User: The target is 2-amino-4-hydroxy-6-hydroxymethyldihydropteridine pyrophosphokinase from Bacteriovoracales.

Target sequence: MKIIFSLGSNLDNKTEMLLIASKEIELALEGKAYSSRIFESPPYGPQDQPNFYNIVLELETTQEIGPEGILHIAKKIEEKLGRKHRYHWGPREIDIDIIFIDKLNYHSESLTIPHKEFRKRSFVLEPLKDLPSYNEYKSYYKIIDLEHNDATPLE

Starting minibinder: MTIIIKIIQEMLDIVVEIYVKSDNRLDELEDKKEKSKEEEKEIKELKAIIGDAYAIIKALSKELEKEVRKARQ

The two are predicted to dock like this:
């Protein structure tokens, strides 16, 4: 199955955090991951925050796991990386969102697939274009470019 | 993609995997209520590996960002 994740961080170690979180996901789901380029975008809240770095990750796995199981893994990785201070210099905070699971439509109190906000997020839509399966998802979900794009690749 | 960027990314993939696997193993050991002398030694060694791996990840990530921005011109 294919799972599309969006990862974001705006703290001092945001590049390291994205790399570490991607590997945690790949190992936890026993899959093969393809990462987009890193994109930079402005913060949503207080303007004195650093810019966000975002990637989108395409994970391919043969593991039989449902949407709530995938959410549980993502939340555990967020909690581990956000609360792990054993070294004081390690990763801090990461946001992990599930965007797509194959072509599934899924709704629960805890999870909506496709992600509710993905069509409105330049930091999802722009990195998504880097993925091997982009044309497939663009066609299936009828993805349309935003008028205002504030996500730019570092590359 | 420049050759330098590709090399840095490959180096990062190797070291990030060492970091994550070592960190996961350390979590397993630290969750145990009782630890053998061998396990206490392994914890010490893992902490050293994790520390060194993170320092390398940080240095390579900095070089990656530098090379990426240079390639954009």
């Amino acid at each position: 199955m294919k799972i599309i994740f969006s990862l974001g961080s705006n703290l001092d170690n945001k590049t390291e955090m994205l790399l570490i979180a991607s590997k945690e996901i790949e190992l936890a789901l026993e899959g093969k991951a393809y990462s987009s380029r890193i994109f930079e975008s402005p913060p949503y809240g207080p303007q004195d925050q650093p810019n966000f770095y975002n990637i989108v990750l395409e994970l391919e796995t043969t593991q039989e796991i449902g949407p709530e199981g995938i959410l549980h893994i993502a939340k555990k990785i967020e909690e581990k990386l956000g609360r792990k201070h054993r070294y004081h210099w390690g990763p801090r905070e990461i946001d992990i969102d599930i965007i797509f699971i194959d072509k599934l439509n899924y709704h629960s109190e805890s999870l909506t697939i496709p992600h509710k906000e993905f069509r409105k997020r330049s930091f999802v839509l722009e990195p998504l274009k880097d993925l091997p399966s982009y044309n497939e998802y663009k066609s299936y979900y009828k993805i349309i470019d935003l008028e205002h794009n504030d996500a730019t690749p570092l590359e | 993609m420049t050759i330098i960027i590709k090399i840095i990314q490959e180096m990062l993939d190797i070291v990030v995997e060492i970091y994550v696997k070592s960190d996961n193993r350390l979590d397993e050991l630290e969750d145990k209520k009782e630890k053998s002398k061998e396990e206490e030694k392994e914890i010490k060694e893992l902490k050293a590996i994790i520390g060194d791996a993170y320092a390398i990840i940080k240095a390579l990530s900095k070089e990656l960002e530098k090379e990426v921005r240079k390639a954009r011109q």

Model: All structures and binding effects discussed here are computed predictions rather than measurements.

User: With the starting binder as the reference, what do Y19L and I57H do together?

Model: They make it a much poorer predicted binder. In the reference, Tyr19 on helix 1 rests against target Ile20, and Ile57 on helix 2 against target Glu16. The variant cannot be placed reliably on the target, so its contacts are unknown, and neither swap can be blamed alone.

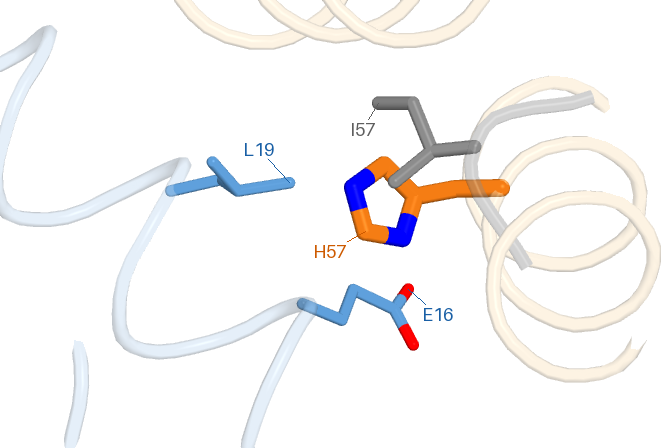
I57H near target Glu16 and Leu19, with the old side chain gray, the new one orange and target residues blue. Dashes in these pictures mark polar contacts in a single prediction; only those that persist from model to model count as bonds in the text.

User: What about D23L with D27E, on helix 1?

Model: This variant comes out behind in the prediction. Both binder aspartates form salt bridges with target Lys80, Lys84 and Arg86. Leu23 only grazes target Glu24 and Lys80, while Glu27 keeps just the Lys80 bridge. Binder Arg72 also loses its hydrogen bond to the target's Pro153 backbone. Reduced charge pairing plausibly contributes.

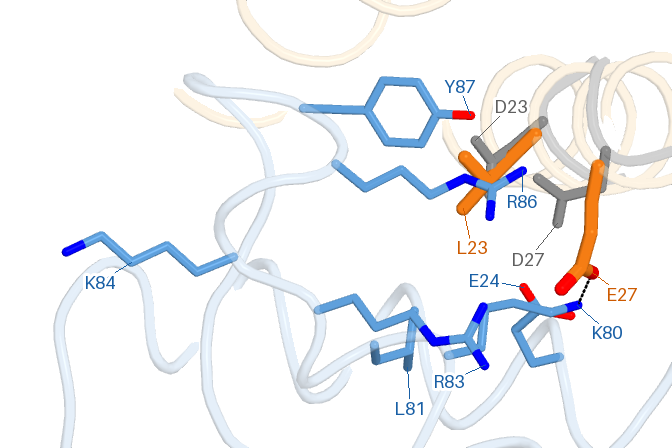
D23L and D27E with target Glu24, Lys80, Lys84 and Arg86.

User: And V20H with D27Q?

Model: The pair is predicted to diminish binding sharply. Binder Val20 nestles among target Ile20, Lys23, Glu24 and Leu27, while Asp27 pairs with the target's basic patch. No dependable bound structure emerges for the variant. A bulkier residue at 20 or the lost charge at 27 could be responsible.

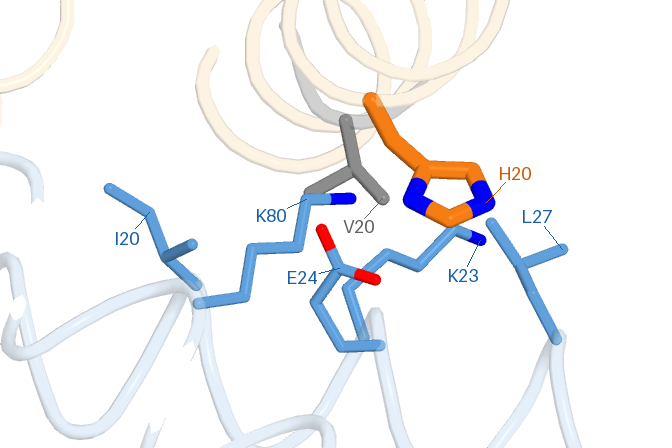
V20H among target Ile20, Lys23, Glu24 and Leu27.

User: Does E40K, on the binder's helix 2, matter?

Model: Predicted binding is about the same, so the reference stays. Neither side chain makes lasting contact with the target, which may be why reversing the charge is tolerated.

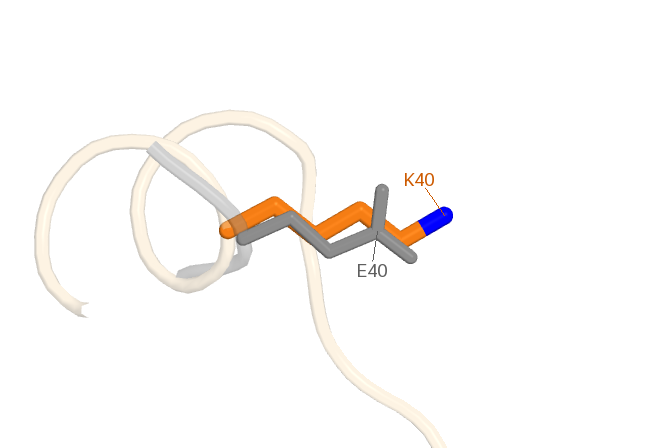
E40K, with no target residue close enough to draw.

User: How does K47F fare on that helix?

Model: It comes out level in the prediction and is not kept. Binder Lys47 only brushes target Tyr87, whereas Phe47 lies against both Arg86 and Tyr87. Binder Asp23 also gains a hydrogen bond to that tyrosine, but the added contacts bring no evident advantage.

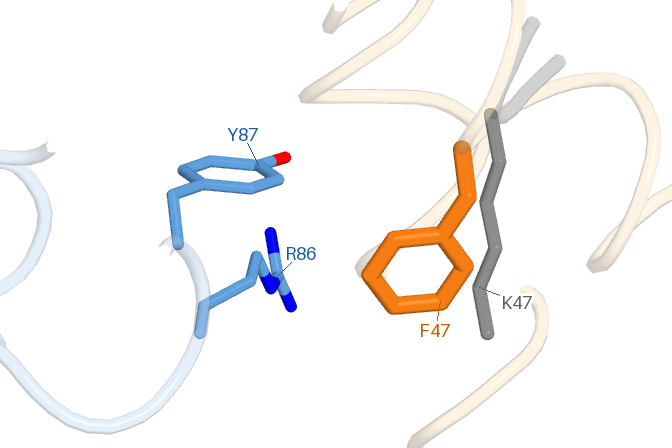
K47F beside target Arg86 and Tyr87.

User: What about K58Y, further along helix 2?

Model: Expected binding is essentially unchanged, and the reference stands. Lysine and tyrosine alike only skim target Glu16, suggesting a peripheral position.

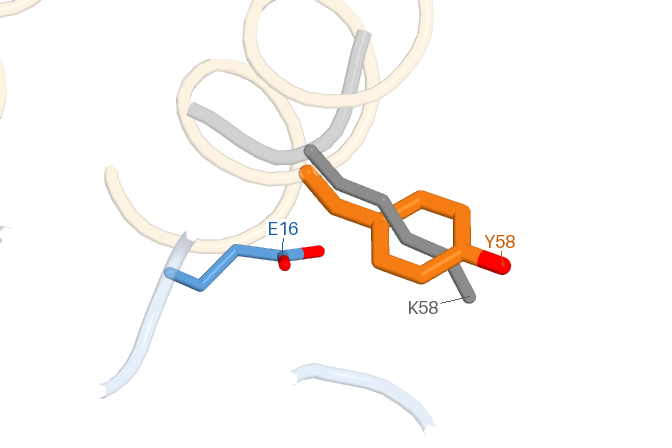
K58Y near target Glu16.

User: What happens with Q9L and V68M?

Model: This variant is a better predicted binder and becomes the reference. On helix 1, Gln9 grazes target Glu155, while Leu9 has no stable contact. On helix 2, Met68 sits against target Leu154 and Glu155, as Val68 did. Flexible methionine may fit there better, and both new residues generally favor helices, but their contributions cannot be separated.

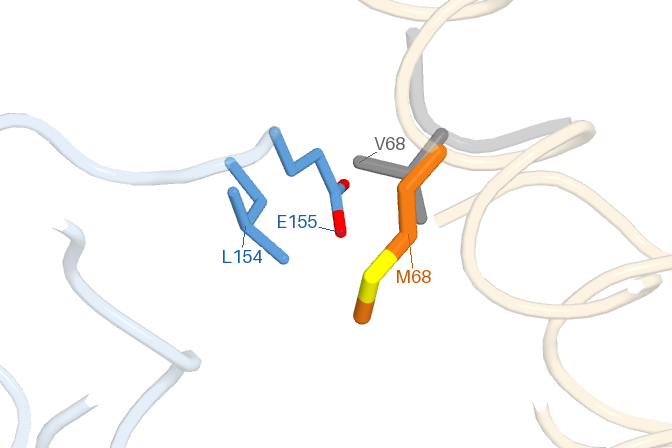
V68M beside target Leu154 and Glu155.

User: What does K47E do on that background?

Model: It is predicted to boost binding, and it joins Q9L and V68M in the reference. Neither Lys47 nor Glu47 steadily touches the target here, so contacts do not explain the gain. A longer-range electrostatic effect is one possibility.

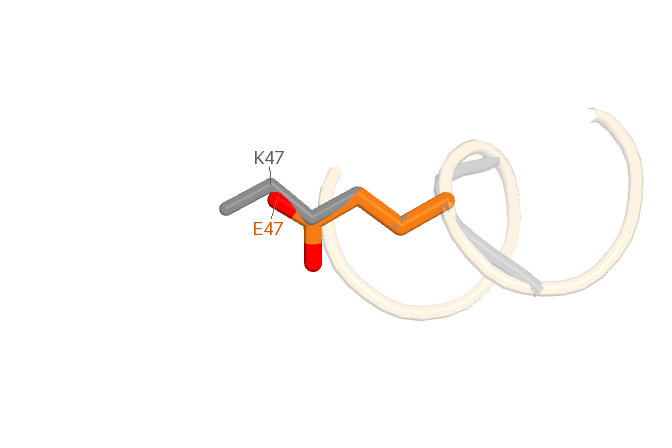
K47E, with no target residue near enough to show.

User: How about V20K with K58H?

Model: The variant falls far behind in the prediction. Binder Lys20 still lies against target Ile20, Lys23 and Glu24 and adds a salt bridge to Glu24, but it loses Leu27 and approaches the target's positive Lys80. Binder His58 gains a hydrogen bond to target Glu16, and Lys62 one to the target's Asp12 backbone. A long, charged residue probably suits valine's site poorly, though neither swap is isolated.

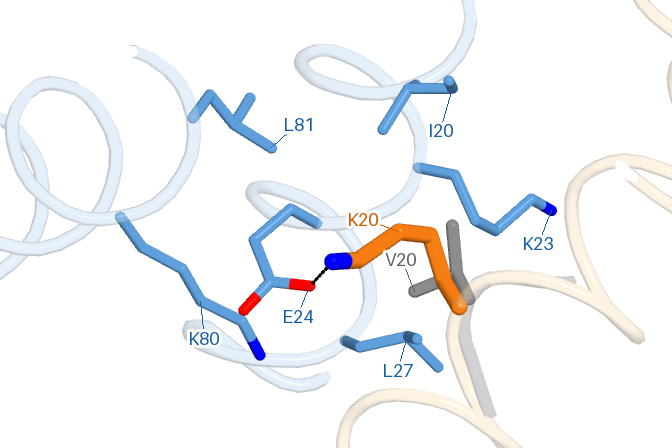
V20K among target Ile20, Lys23, Glu24, Leu27 and Lys80.

User: And R72L, near the end of helix 2?

Model: This is expected to be a much weaker binder. The binder's Arg72 hydrogen-bonds to the backbone of target Pro153 and leans on Glu155. Leu72 touches target Leu154 and Glu155, but its side chain cannot donate a hydrogen bond, which likely explains the loss.

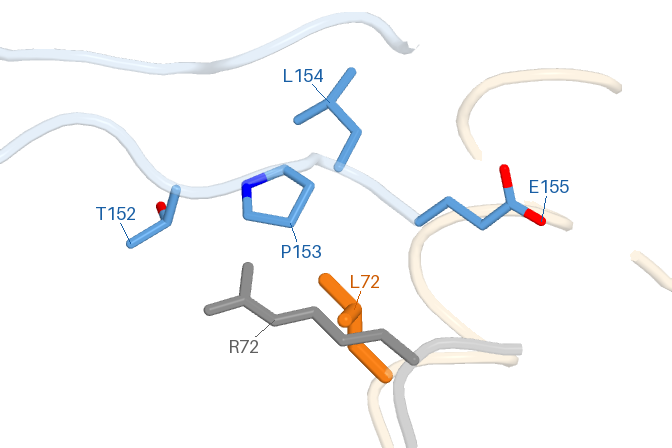
R72L beside target Pro153, Leu154 and Glu155.

User: What if K58Y is combined with R72W?

Model: The result is a far poorer predicted binder. Its Tyr58 only brushes target Asn13 and Glu16. Its Trp72 rests on target Pro153 and Glu155 without arginine's backbone hydrogen bond. Since K58Y alone is neutral in the starting design, position 72 is the likelier cause.

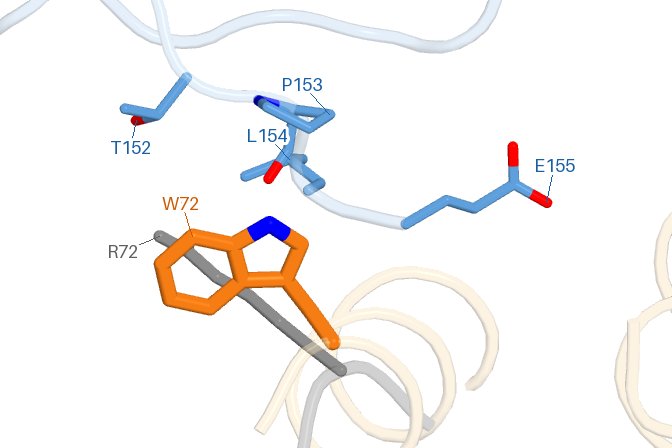
R72W near target Pro153, Leu154 and Glu155.

User: What does R69W do?

Model: It is predicted to diminish binding greatly. In the reference, Arg69 on helix 2 forms a salt bridge with target Glu40 and a hydrogen bond with target Tyr53. Trp69 holds no steady contact, so the loss of those polar links probably accounts for the drop.

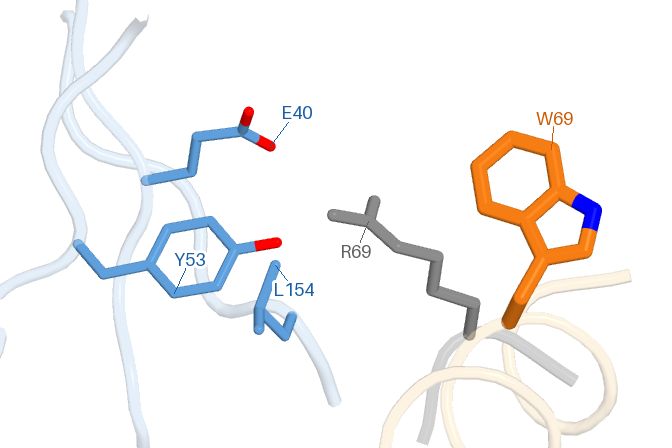
R69W with target Glu40, Tyr53 and Leu154.

User: How does I57A compare?

Model: It is about even with the reference in the prediction and is not adopted. Ala57 gives up isoleucine's contact with target Glu16, and binder Glu65 no longer sits near that like charge. Either the effects offset each other or the isoleucine contact matters little.

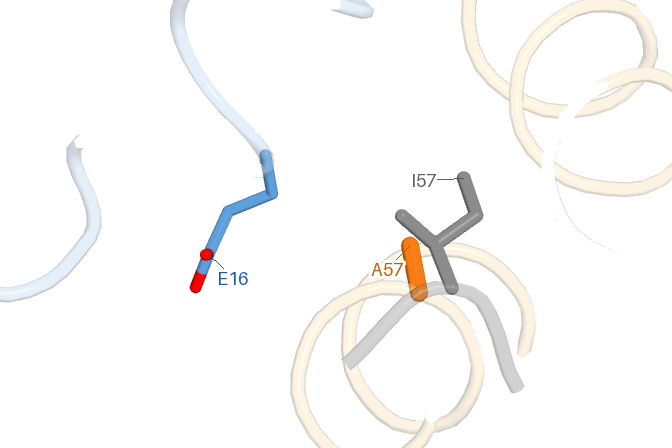
I57A near target Glu16.

User: What about K58Y with S61H?

Model: That variant is expected to be a weaker binder. Tyr58 again makes only glancing contact. His61 on helix 2 keeps serine's contacts with target Thr15 and Glu16 and adds a hydrogen bond to Glu16. However, binder Leu12 loses target Leu19, and binder Glu65 loses its hydrogen bond to Thr15, though it also escapes Glu16's like charge. The larger ring may nudge the helices out of place.

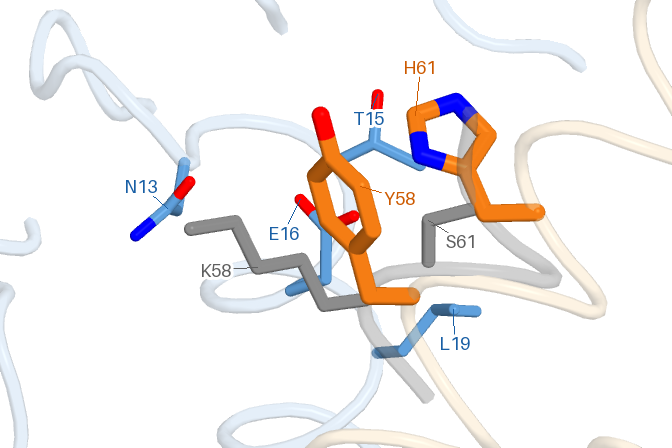
S61H and K58Y with target Asn13, Thr15, Glu16 and Leu19.

User: And V20F by itself?

Model: It comes out far behind in the prediction, with no trustworthy placement on the target. Valine's site among target Ile20, Lys23, Glu24 and Leu27 seems to need more than hydrophobicity. Phenylalanine, histidine and lysine are all larger than valine, so limited room would fit all three results.

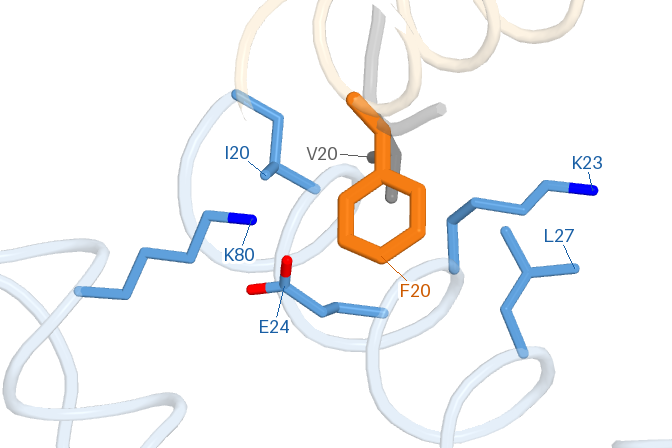
V20F among target Ile20, Lys23, Glu24 and Leu27.

User: What do D23E and K58Y do together?

Model: Predicted binding hardly moves, and the reference is retained. Binder Asp23 pairs with target Lys80 but lies near the negative Glu24, whereas Glu23 pairs with target Arg86 instead. Binder Tyr58 now rests on target Trp89. One salt bridge may simply substitute for another.

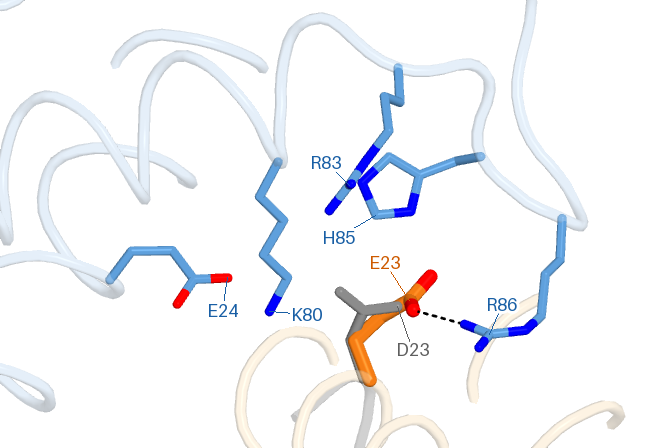
D23E with target Glu24, Lys80 and Arg86.

User: How does R69D fare?

Model: It is a much poorer predicted binder. Asp69 loses arginine's links to target Glu40 and Tyr53, although binder Arg72 gains contact with target Leu154. As with tryptophan, the likely problem is the absence of a long, positive side chain that reaches those partners.

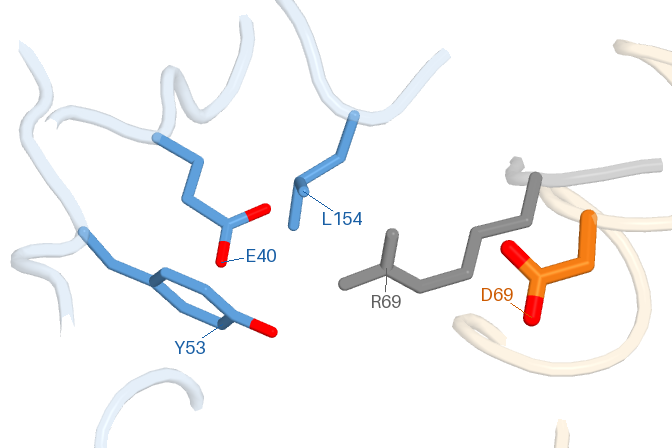
R69D with target Glu40, Tyr53 and Leu154.

User: Which design is best overall?

Model: The one carrying Q9L, K47E and V68M, which is a far better predicted binder than the start and has a confidently modelled interface.

Final sequence: MTIIIKIILEMLDIVVEIYVKSDNRLDELEDKKEKSKEEEKEIKELEAIIGDAYAIIKALSKELEKEMRKARQ

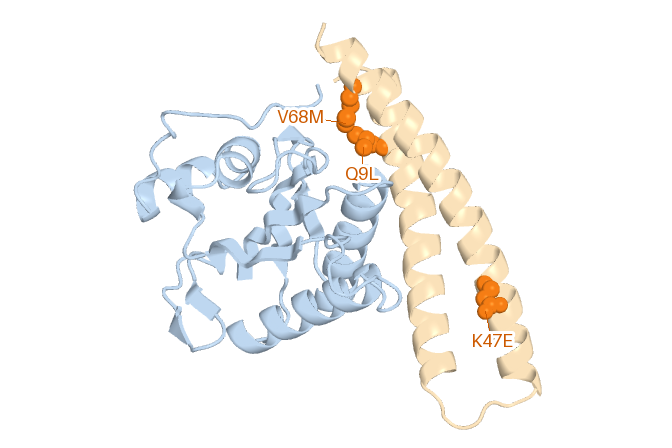
The final complex, with the target pale blue, the binder pale orange and the side chains changed by Q9L, K47E and V68M as orange spheres.

User: What does this target want from a binder?

Model: On helix 1, the predictions favor compact, hydrophobic Val20 against target Ile20, Lys23, Glu24 and Leu27, and probably acidic residues at 23 and 27 near target Lys80. Binder Leu12, Val16 and Tyr19 extend the nonpolar contact, while Asp13 and Glu17 pair with target Lys23, though no swap isolates their roles.

On helix 2, they favor Arg69 reaching target Glu40 and Tyr53, Arg72 bonding to the target's Pro153 backbone, and probably a small residue at 61. Leu9 with Met68 is favored as a pair, and Glu47 despite having no steady contact. Binder positions 40, 57 and 58 tolerate the single swaps tried.

The predictions argue against larger residues at binder position 20, against replacing either arginine, and against assuming that extra contacts make a better design.